The binder covers a patch of acetolactate synthase from Roseobacteraceae where strands bearing aromatic and charged side chains meet a helix, several loops and the end of the chain shown. The binder is a nanobody, and it reaches this surface with both its CDR loops and its framework. None of these designs has been made or tested; structures and binding effects alike are predictions.

Target sequence: MLALTSPALAVDVPSGQPVELQEVLVDNLGTETWLRFRFIAPRIAREWGEIGFADAEPDMVHLCETLALPYIAEYGLKGEVIVISLADRATEFGVADPDATQFFEAYRPVDNTCIWEGL

Starting binder: QVQLQESGGGLVQPGGSLRLSCAASGFTLDDYYVYWVRQAPEKGLEWVSTINVPGDDIYYKDSVKGRFTVSRDNAKNTLYLQMNSLKPEDAAQYYCATKSFEFEVLAYRGQGTQVTVSS

Modelled complex:
Amino acid sequence: MLALTSPALAVDVPSGQPVELQEVLVDNLGTETWLRFRFIAPRIAREWGEIGFADAEPDMVHLCETLALPYIAEYGLKGEVIVISLADRATEFGVADPDATQFFEAYRPVDNTCIWEGL
Amino acid sequence: QVQLQESGGGLVQPGGSLRLSCAASGFTLDDYYVYWVRQAPEKGLEWVSTINVPGDDIYYKDSVKGRFTVSRDNAKNTLYLQMNSLKPEDAAQYYCATKSFEFEVLAYRGQGTQVTVSS
């Protein structure tokens, strides 16, 4: 698995919540490569945050189409699946963190759109 | 062995009601994020509702909010989707599924149950 260093950038999303890119992982699973865009979104926190999944779900589609696709093109990344994840704090991939609030979705790129891979 | 099984689909008139069930075996459903998705013929998957761990936060897509209600029965290890005021656009195959957050992947899914709304 290859981790790429990302700049700390504020990213505009439909809900208006603050979202910052934590890291991009290139996860080669043998038959497919999955490109994981992991974000920090403090306002999804379950105890005090204002952003629930219904508001965050359109944000994740937006991030896939407006940030991940251009990033993939700019850095020449190759992969079949894009994962967008939000966590209310920085988390380590592959390590359970029961105190963190997390949402994630997988998509397959088709042209300039991200098709939800919900199943 | 581990599985999810949806049931309760059927044929209903516009304005009618159905209650779908998502029964889990081999694992405890209230330890997972569970979500309902649907797919109409020749259309993509559409997210309908999510219930978060620790299980008391429930989210709905705007188009079903107020008409659909998720509930659960921990003793039966079963989640329910009560669908009221059904519309022709609600006709679809309905699935329940779960996710793993530390690895950001689908954990388990059911085989679906068909909802048909005659107009």

Numbering runs sequentially along each chain, not by an antibody scheme. Each candidate is built on the running best, initially the starting binder, and its edits carry forward only where stated.

## Candidate 1

With aspartate in place of Ser100 and glutamine in place of Glu102, predicted binding goes up. In CDR3, position 100 still only grazes target Phe104. Binder Gln102 keeps the backbone pairing with target Gly94 and adds a hydrogen bond to that backbone, plausibly because an amide can donate where a carboxylate cannot. Both edits carry forward, their contributions unseparated.

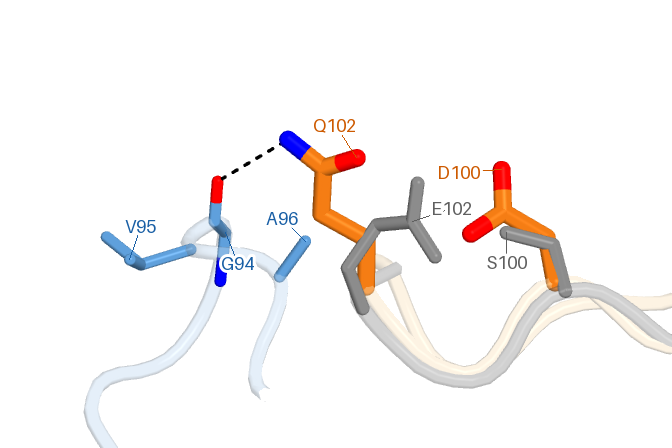
Glutamine in place of Glu102 and aspartate in place of Ser100, with old side chains gray, new ones orange, and target Gly94, Val95 and Ala96 blue. In every panel, a dashed line is a polar contact in that particular model; the text counts only contacts that most of the models share.

## Candidate 2

The edits are glycine in place of Asp57 and valine in place of Phe103. Modelled affinity worsens. Position 57 gives up only a marginal contact with target Arg46. Valine still meets target Phe93 but loses Gly94, suggesting it is too short to replace the ring.

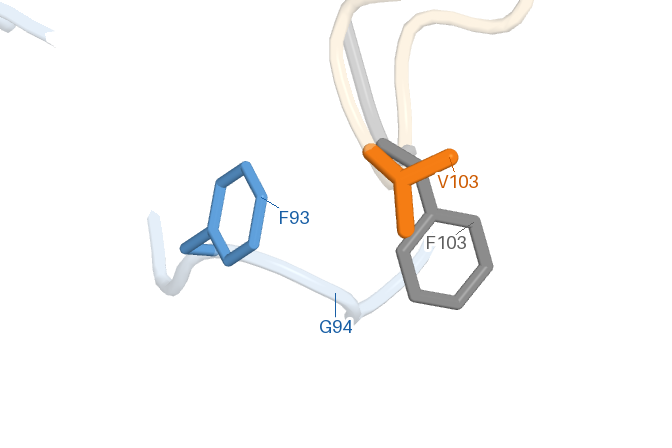
Valine in place of Phe103, beside target Phe93 and Gly94.

## Candidate 3

Introduced together, arginine in place of Asp100 and glutamate in place of Gln102 are a predicted setback for binding. Glutamate forfeits the extra hydrogen bond to target Gly94 and the contact with Ala96. Arginine reverses the charge at 100 without finding a partner. Either could be responsible.

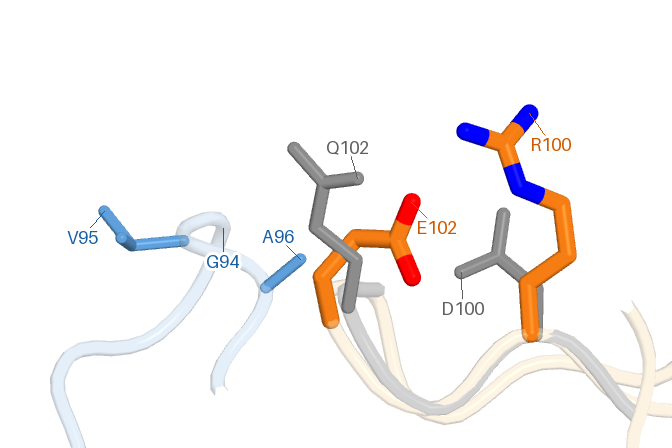
Glutamate in place of Gln102 and arginine in place of Asp100, with target Gly94, Val95 and Ala96.

## Candidate 4

The variant with glycine in place of Asp30 and tyrosine in place of Asn52 is computed to be a stronger binder than the running best. Position 30, in CDR1, stays off the interface. In CDR2, asparagine only brushes target Thr101 and Phe103, whereas the longer tyrosine lies against target Arg46 and hydrogen-bonds to it, making it the likelier contributor. Both edits carry forward.

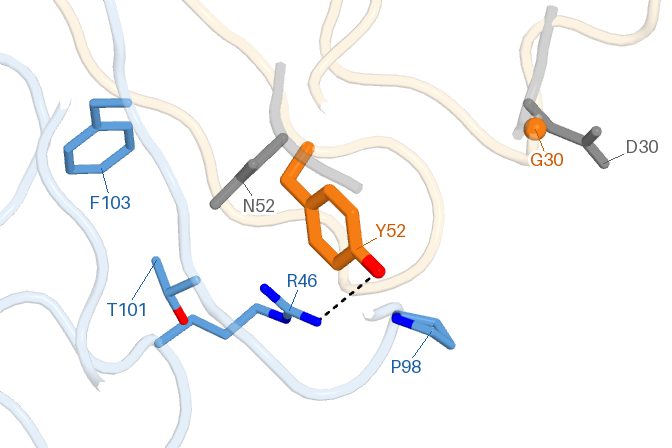
Tyrosine in place of Asn52 and glycine in place of Asp30, with target Arg46, Thr101 and Phe103.

## Candidate 5

Bearing alanine in place of Thr50 and tyrosine in place of Pro54, the binder is expected to bind more strongly. Neither new CDR2 residue holds a contact, and position 50 lets go of target Phe53. The benefit may be indirect: binder Tyr35 regains a hydrogen bond to the target's Gly118 backbone, and framework Trp47 reaches target Glu57. Both edits carry forward.

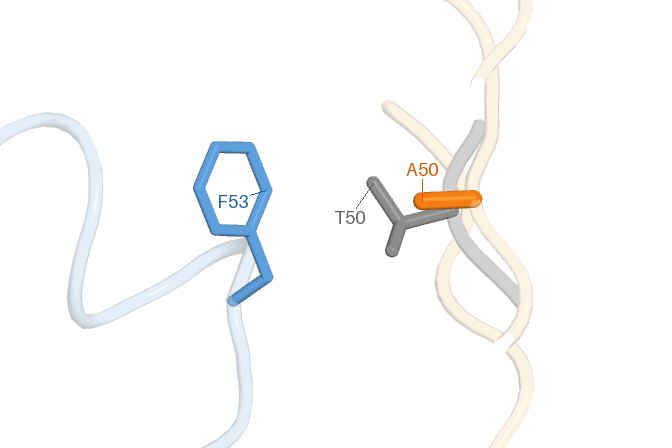
Alanine in place of Thr50, near target Phe53.

## Candidate 6

Tyrosine in place of Gln102 and isoleucine in place of Val105 bring a large predicted loss in complex formation. Tyrosine lies along target Val95 to Asp97 but lacks glutamine's extra bond to Gly94, while isoleucine remains peripheral. Binder Phe101 loses a backbone hydrogen bond and binder Phe103 leaves target Phe93, suggesting a displaced CDR3.

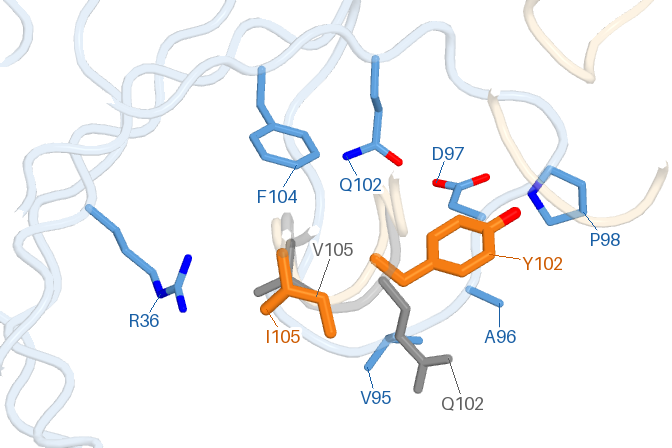
Tyrosine in place of Gln102 and isoleucine in place of Val105, with target Arg36, Val95, Ala96, Asp97 and Phe104.

## Candidate 7

With threonine in place of Val53 and methionine in place of Lys99, predicted binding goes down sharply. Val53 has little contact to lose. Methionine preserves lysine's packing against target Phe104, but neither its hydrogen bond to that backbone nor its salt bridge with target Glu105. The missing charged tip is the probable cost.

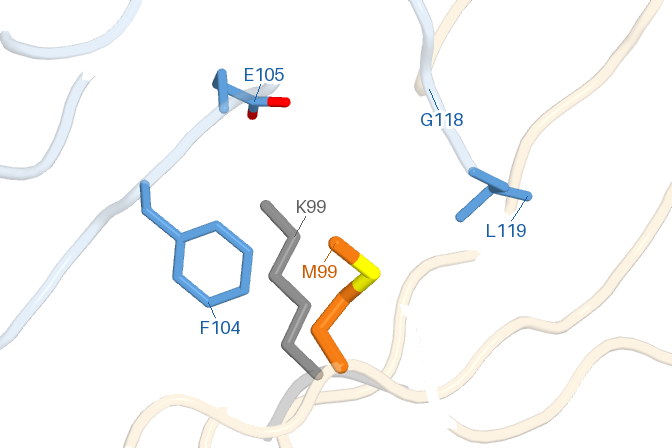
Methionine in place of Lys99, beside target Phe104 and Glu105.

## Candidate 8

The edits are phenylalanine in place of Tyr52 and phenylalanine in place of Tyr59. Computed affinity worsens. Position 59 keeps its contacts. In the running best, Tyr52 hydrogen-bonds to the backbone of target Gln102; without the hydroxyl, that bond goes, along with contacts to target Arg46 and Thr101. The hydroxyl may hold the ring in position.

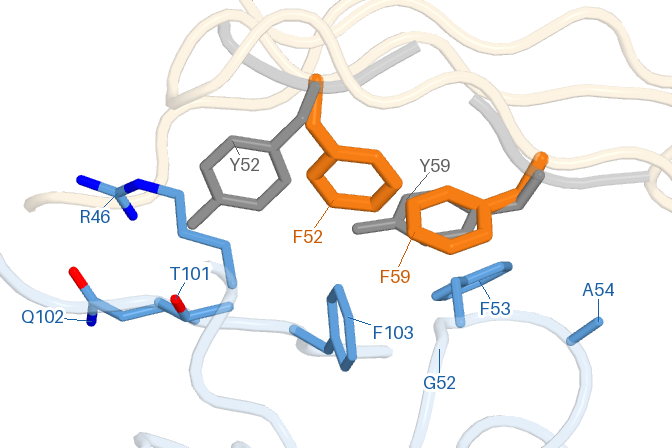
Phenylalanine in place of both Tyr52 and Tyr59, with target Arg46, Phe53, Gln102 and Phe103.

## Candidate 9

Introduced together, asparagine in place of Asp57 and tyrosine in place of Phe101 are a setback for modelled binding. Position 57 stays marginal. Tyrosine still rests on target Gln102 and Phe104, but its backbone no longer bonds to the former, perhaps because accommodating the hydroxyl shifts the loop.

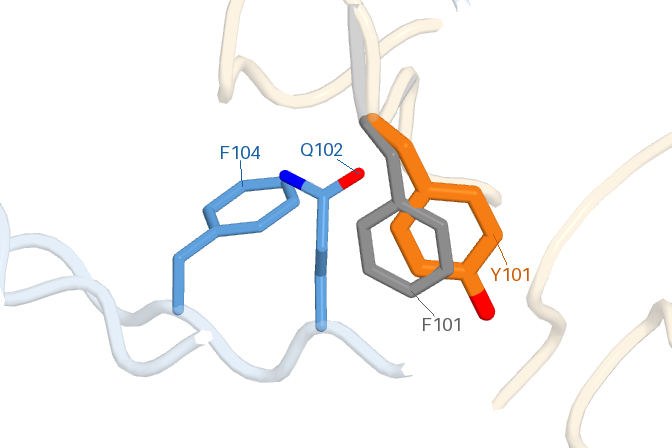
Tyrosine in place of Phe101, beside target Gln102 and Phe104.

## Candidate 10

The variant with isoleucine in place of Asp100 and leucine in place of Glu104 is, by prediction, a far weaker binder than the running best. It cannot be placed reliably on the target, so its contacts are unknown. Leucine could not reproduce Glu104's salt bridge with target Arg38 or hydrogen bond to target Ser85, though losing Asp100 may also matter.

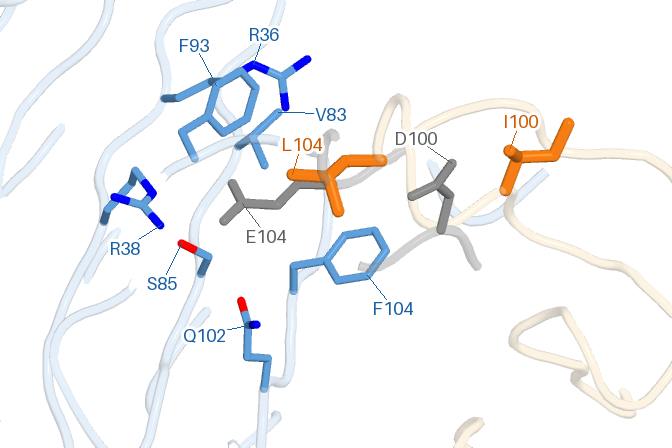
Leucine in place of Glu104 and isoleucine in place of Asp100, with target Arg36, Arg38 and Ser85.

## Candidate 11

Bearing phenylalanine in place of Tyr59 and tryptophan in place of Gln102, the binder is expected to bind much less strongly. Position 59 again keeps its partners. Tryptophan touches more of the target loop, yet the extra bond to target Gly94 disappears, as do binder Phe101's backbone bond and binder Asp56's salt bridge with target Arg46. Broader packing apparently does not repay those polar losses.

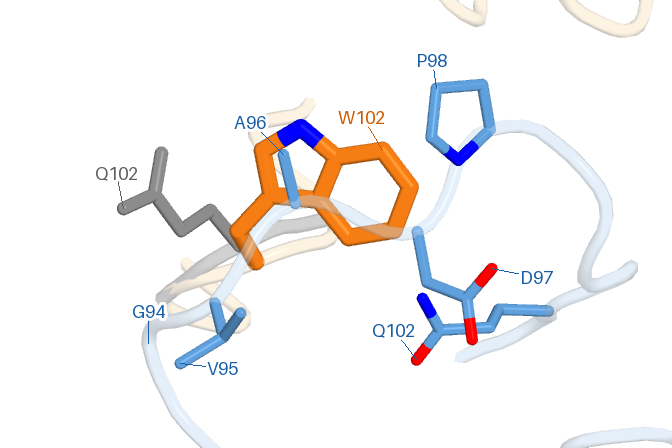
Tryptophan in place of Gln102, along target Gly94 to Pro98.

## Candidate 12

Threonine in place of Ala50 and threonine in place of Ile58 mean a computed loss in complex formation. Neither position engages the target before or after, so direct contacts do not explain this. Elsewhere, binder Trp47 parts from target Glu57, and binder Tyr33 from target Phe103.

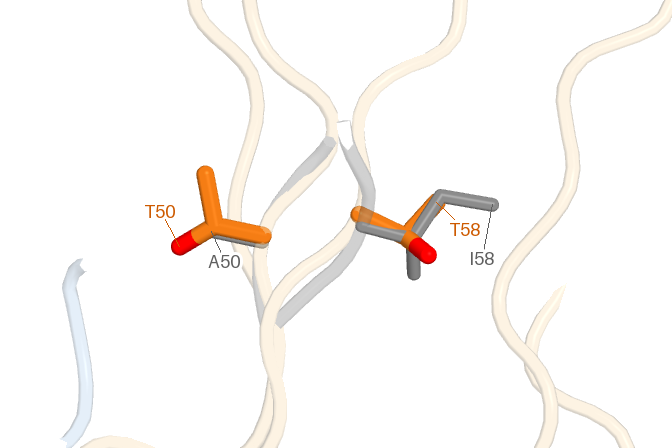
Threonine in place of both Ala50 and Ile58, with no target residue near enough to draw.

## Candidate 13

With glutamine in place of Phe101 and tryptophan in place of Val105, predicted binding falls steeply. Glutamine only skims target Gln102 and Phe104, where the ring packs, and the backbone hydrogen bond is lost. Tryptophan gains target Trp34, but this seemingly cannot compensate, and its bulk may carry its own cost.

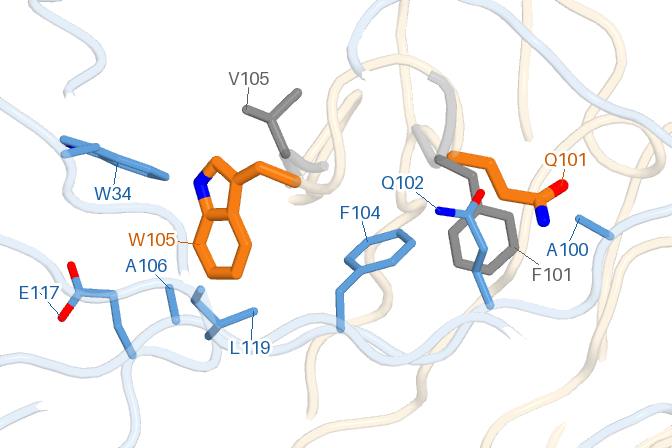
Glutamine in place of Phe101 and tryptophan in place of Val105, with target Trp34, Gln102 and Phe104.

## Candidate 14

The edits are tryptophan in place of Val53 and isoleucine in place of Lys99. Modelled affinity worsens greatly. Tryptophan finds no lasting partner. Isoleucine contacts target Phe104 and Leu119 but, like methionine, loses lysine's polar bonds. Binder Tyr35 hydrogen-bonds to target Glu105 instead, apparently a poor substitute for the salt bridge.

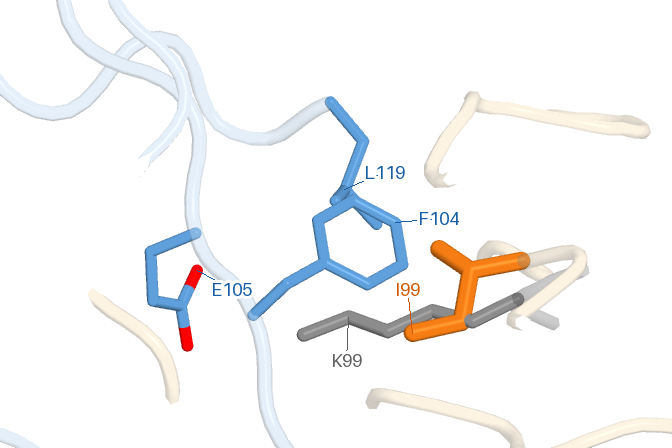
Isoleucine in place of Lys99, with target Phe104, Glu105 and Leu119.

## Candidate 15

Introduced together, glycine in place of Glu104 and arginine in place of Val105 are a major predicted setback. Glycine keeps the backbone bond to target Arg36 but loses target Arg38, Ser85, Phe93 and Phe104. The new arginine meets target Trp34. Removing an acid and adding a base probably suits this arginine-bearing patch poorly.

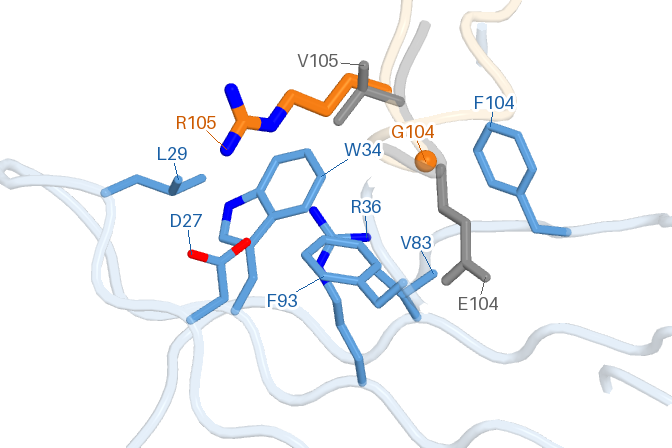
Glycine in place of Glu104 and arginine in place of Val105, with target Trp34, Arg36, Phe93 and Phe104.

## Candidate 16

The variant with aspartate in place of Gly30 and glutamate in place of Gln102 is computed to be about as good a binder as the running best, which stands. Position 30 remains out of contact. Glutamate loses the extra bond to target Gly94 but keeps the backbone pairing and touches Ala96. Unless the edits offset each other, that extra bond matters little, which points toward position 100 in candidates 1 and 3, and toward bulk in candidates 6 and 11.

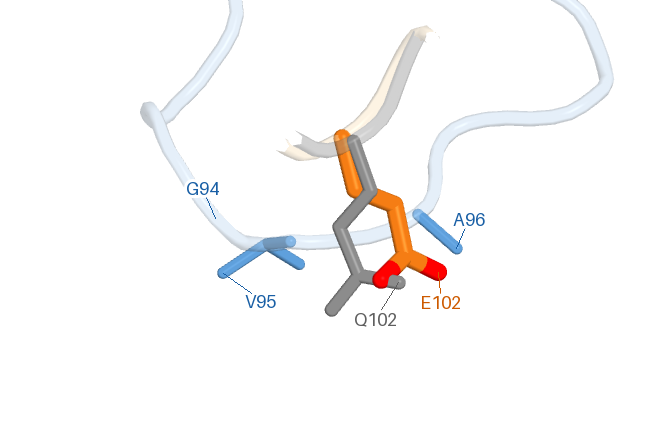
Glutamate in place of Gln102, beside target Gly94, Val95 and Ala96.

## Candidate 17

Bearing glutamine in place of Asp56 and histidine in place of Asp57, the binder has essentially unchanged predicted strength. Position 56 surrenders its salt bridge with target Arg46, while histidine settles against that arginine and bonds to its backbone. One grip may replace the other. Neither edit is kept.

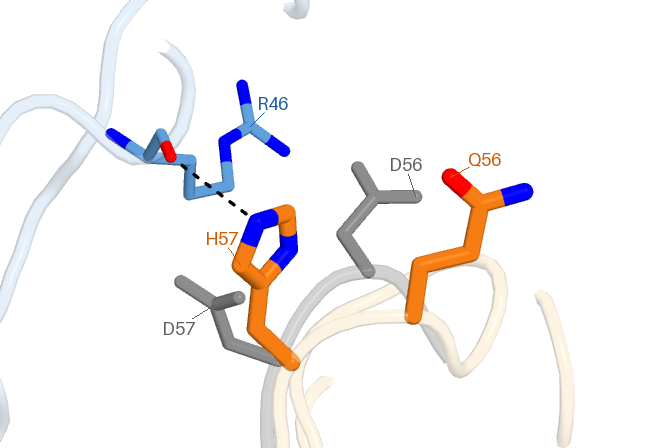
Histidine in place of Asp57 and glutamine in place of Asp56, around target Arg46.

## Candidate 18

Threonine in place of Val53 and leucine in place of Phe103 produce a large modelled loss in complex formation. Leucine retains the backbone bond to target Arg36 but loses target Phe93 and Gly94, suggesting, as valine does, that a ring fits better. Threonine may contribute too, since neighbouring binder Tyr52 loses target Arg46 and Thr101.

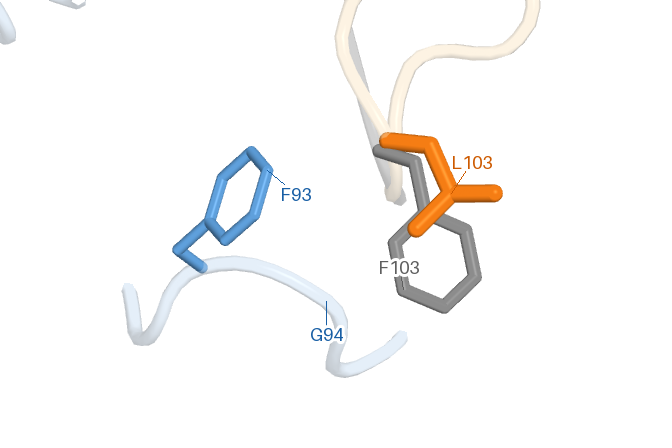
Leucine in place of Phe103, beside target Phe93 and Gly94.

## The best design and what the target favors

Candidate 5 is the overall best, predicted to bind far better than the start through a confidently modelled interface. It carries Gly30, Ala50, Tyr52, Tyr54, Asp100 and Gln102.

Final binder: QVQLQESGGGLVQPGGSLRLSCAASGFTLGDYYVYWVRQAPEKGLEWVSAIYVYGDDIYYKDSVKGRFTVSRDNAKNTLYLQMNSLKPEDAAQYYCATKDFQFEVLAYRGQGTQVTVSS

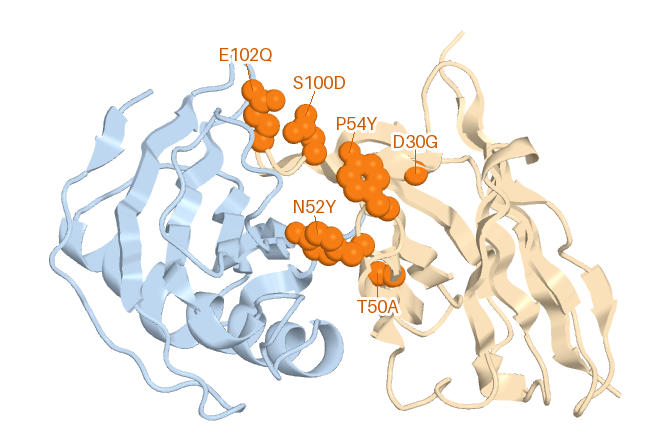
The final complex, target pale blue and binder pale orange, with side chains that differ from the start as orange spheres.

Because the edits come in pairs, preferences at single positions are inferences. The predictions favor a CDR3 with matched charges: Lys99 for target Glu105, and Glu104 for target Arg38 and Ser85. Between them, they favor phenylalanine at binder positions 101 and 103, against target Phe104 and Phe93 respectively, glutamine or glutamate at 102 along the target's Gly94 loop, and probably aspartate at 100.

In CDR2, they favor tyrosine at 52, some hold on target Arg46, and Ala50 together with Tyr54. Binder framework residues Val37, Leu45 and Trp47 cover the hydrophobic patch around target Trp116 and Leu119, though no edit probes them. The changes to avoid, by prediction, are neutralizing binder position 99 or 104, removing the ring at 101 or 103, and putting a bulky aromatic at 102, even where new contacts appear.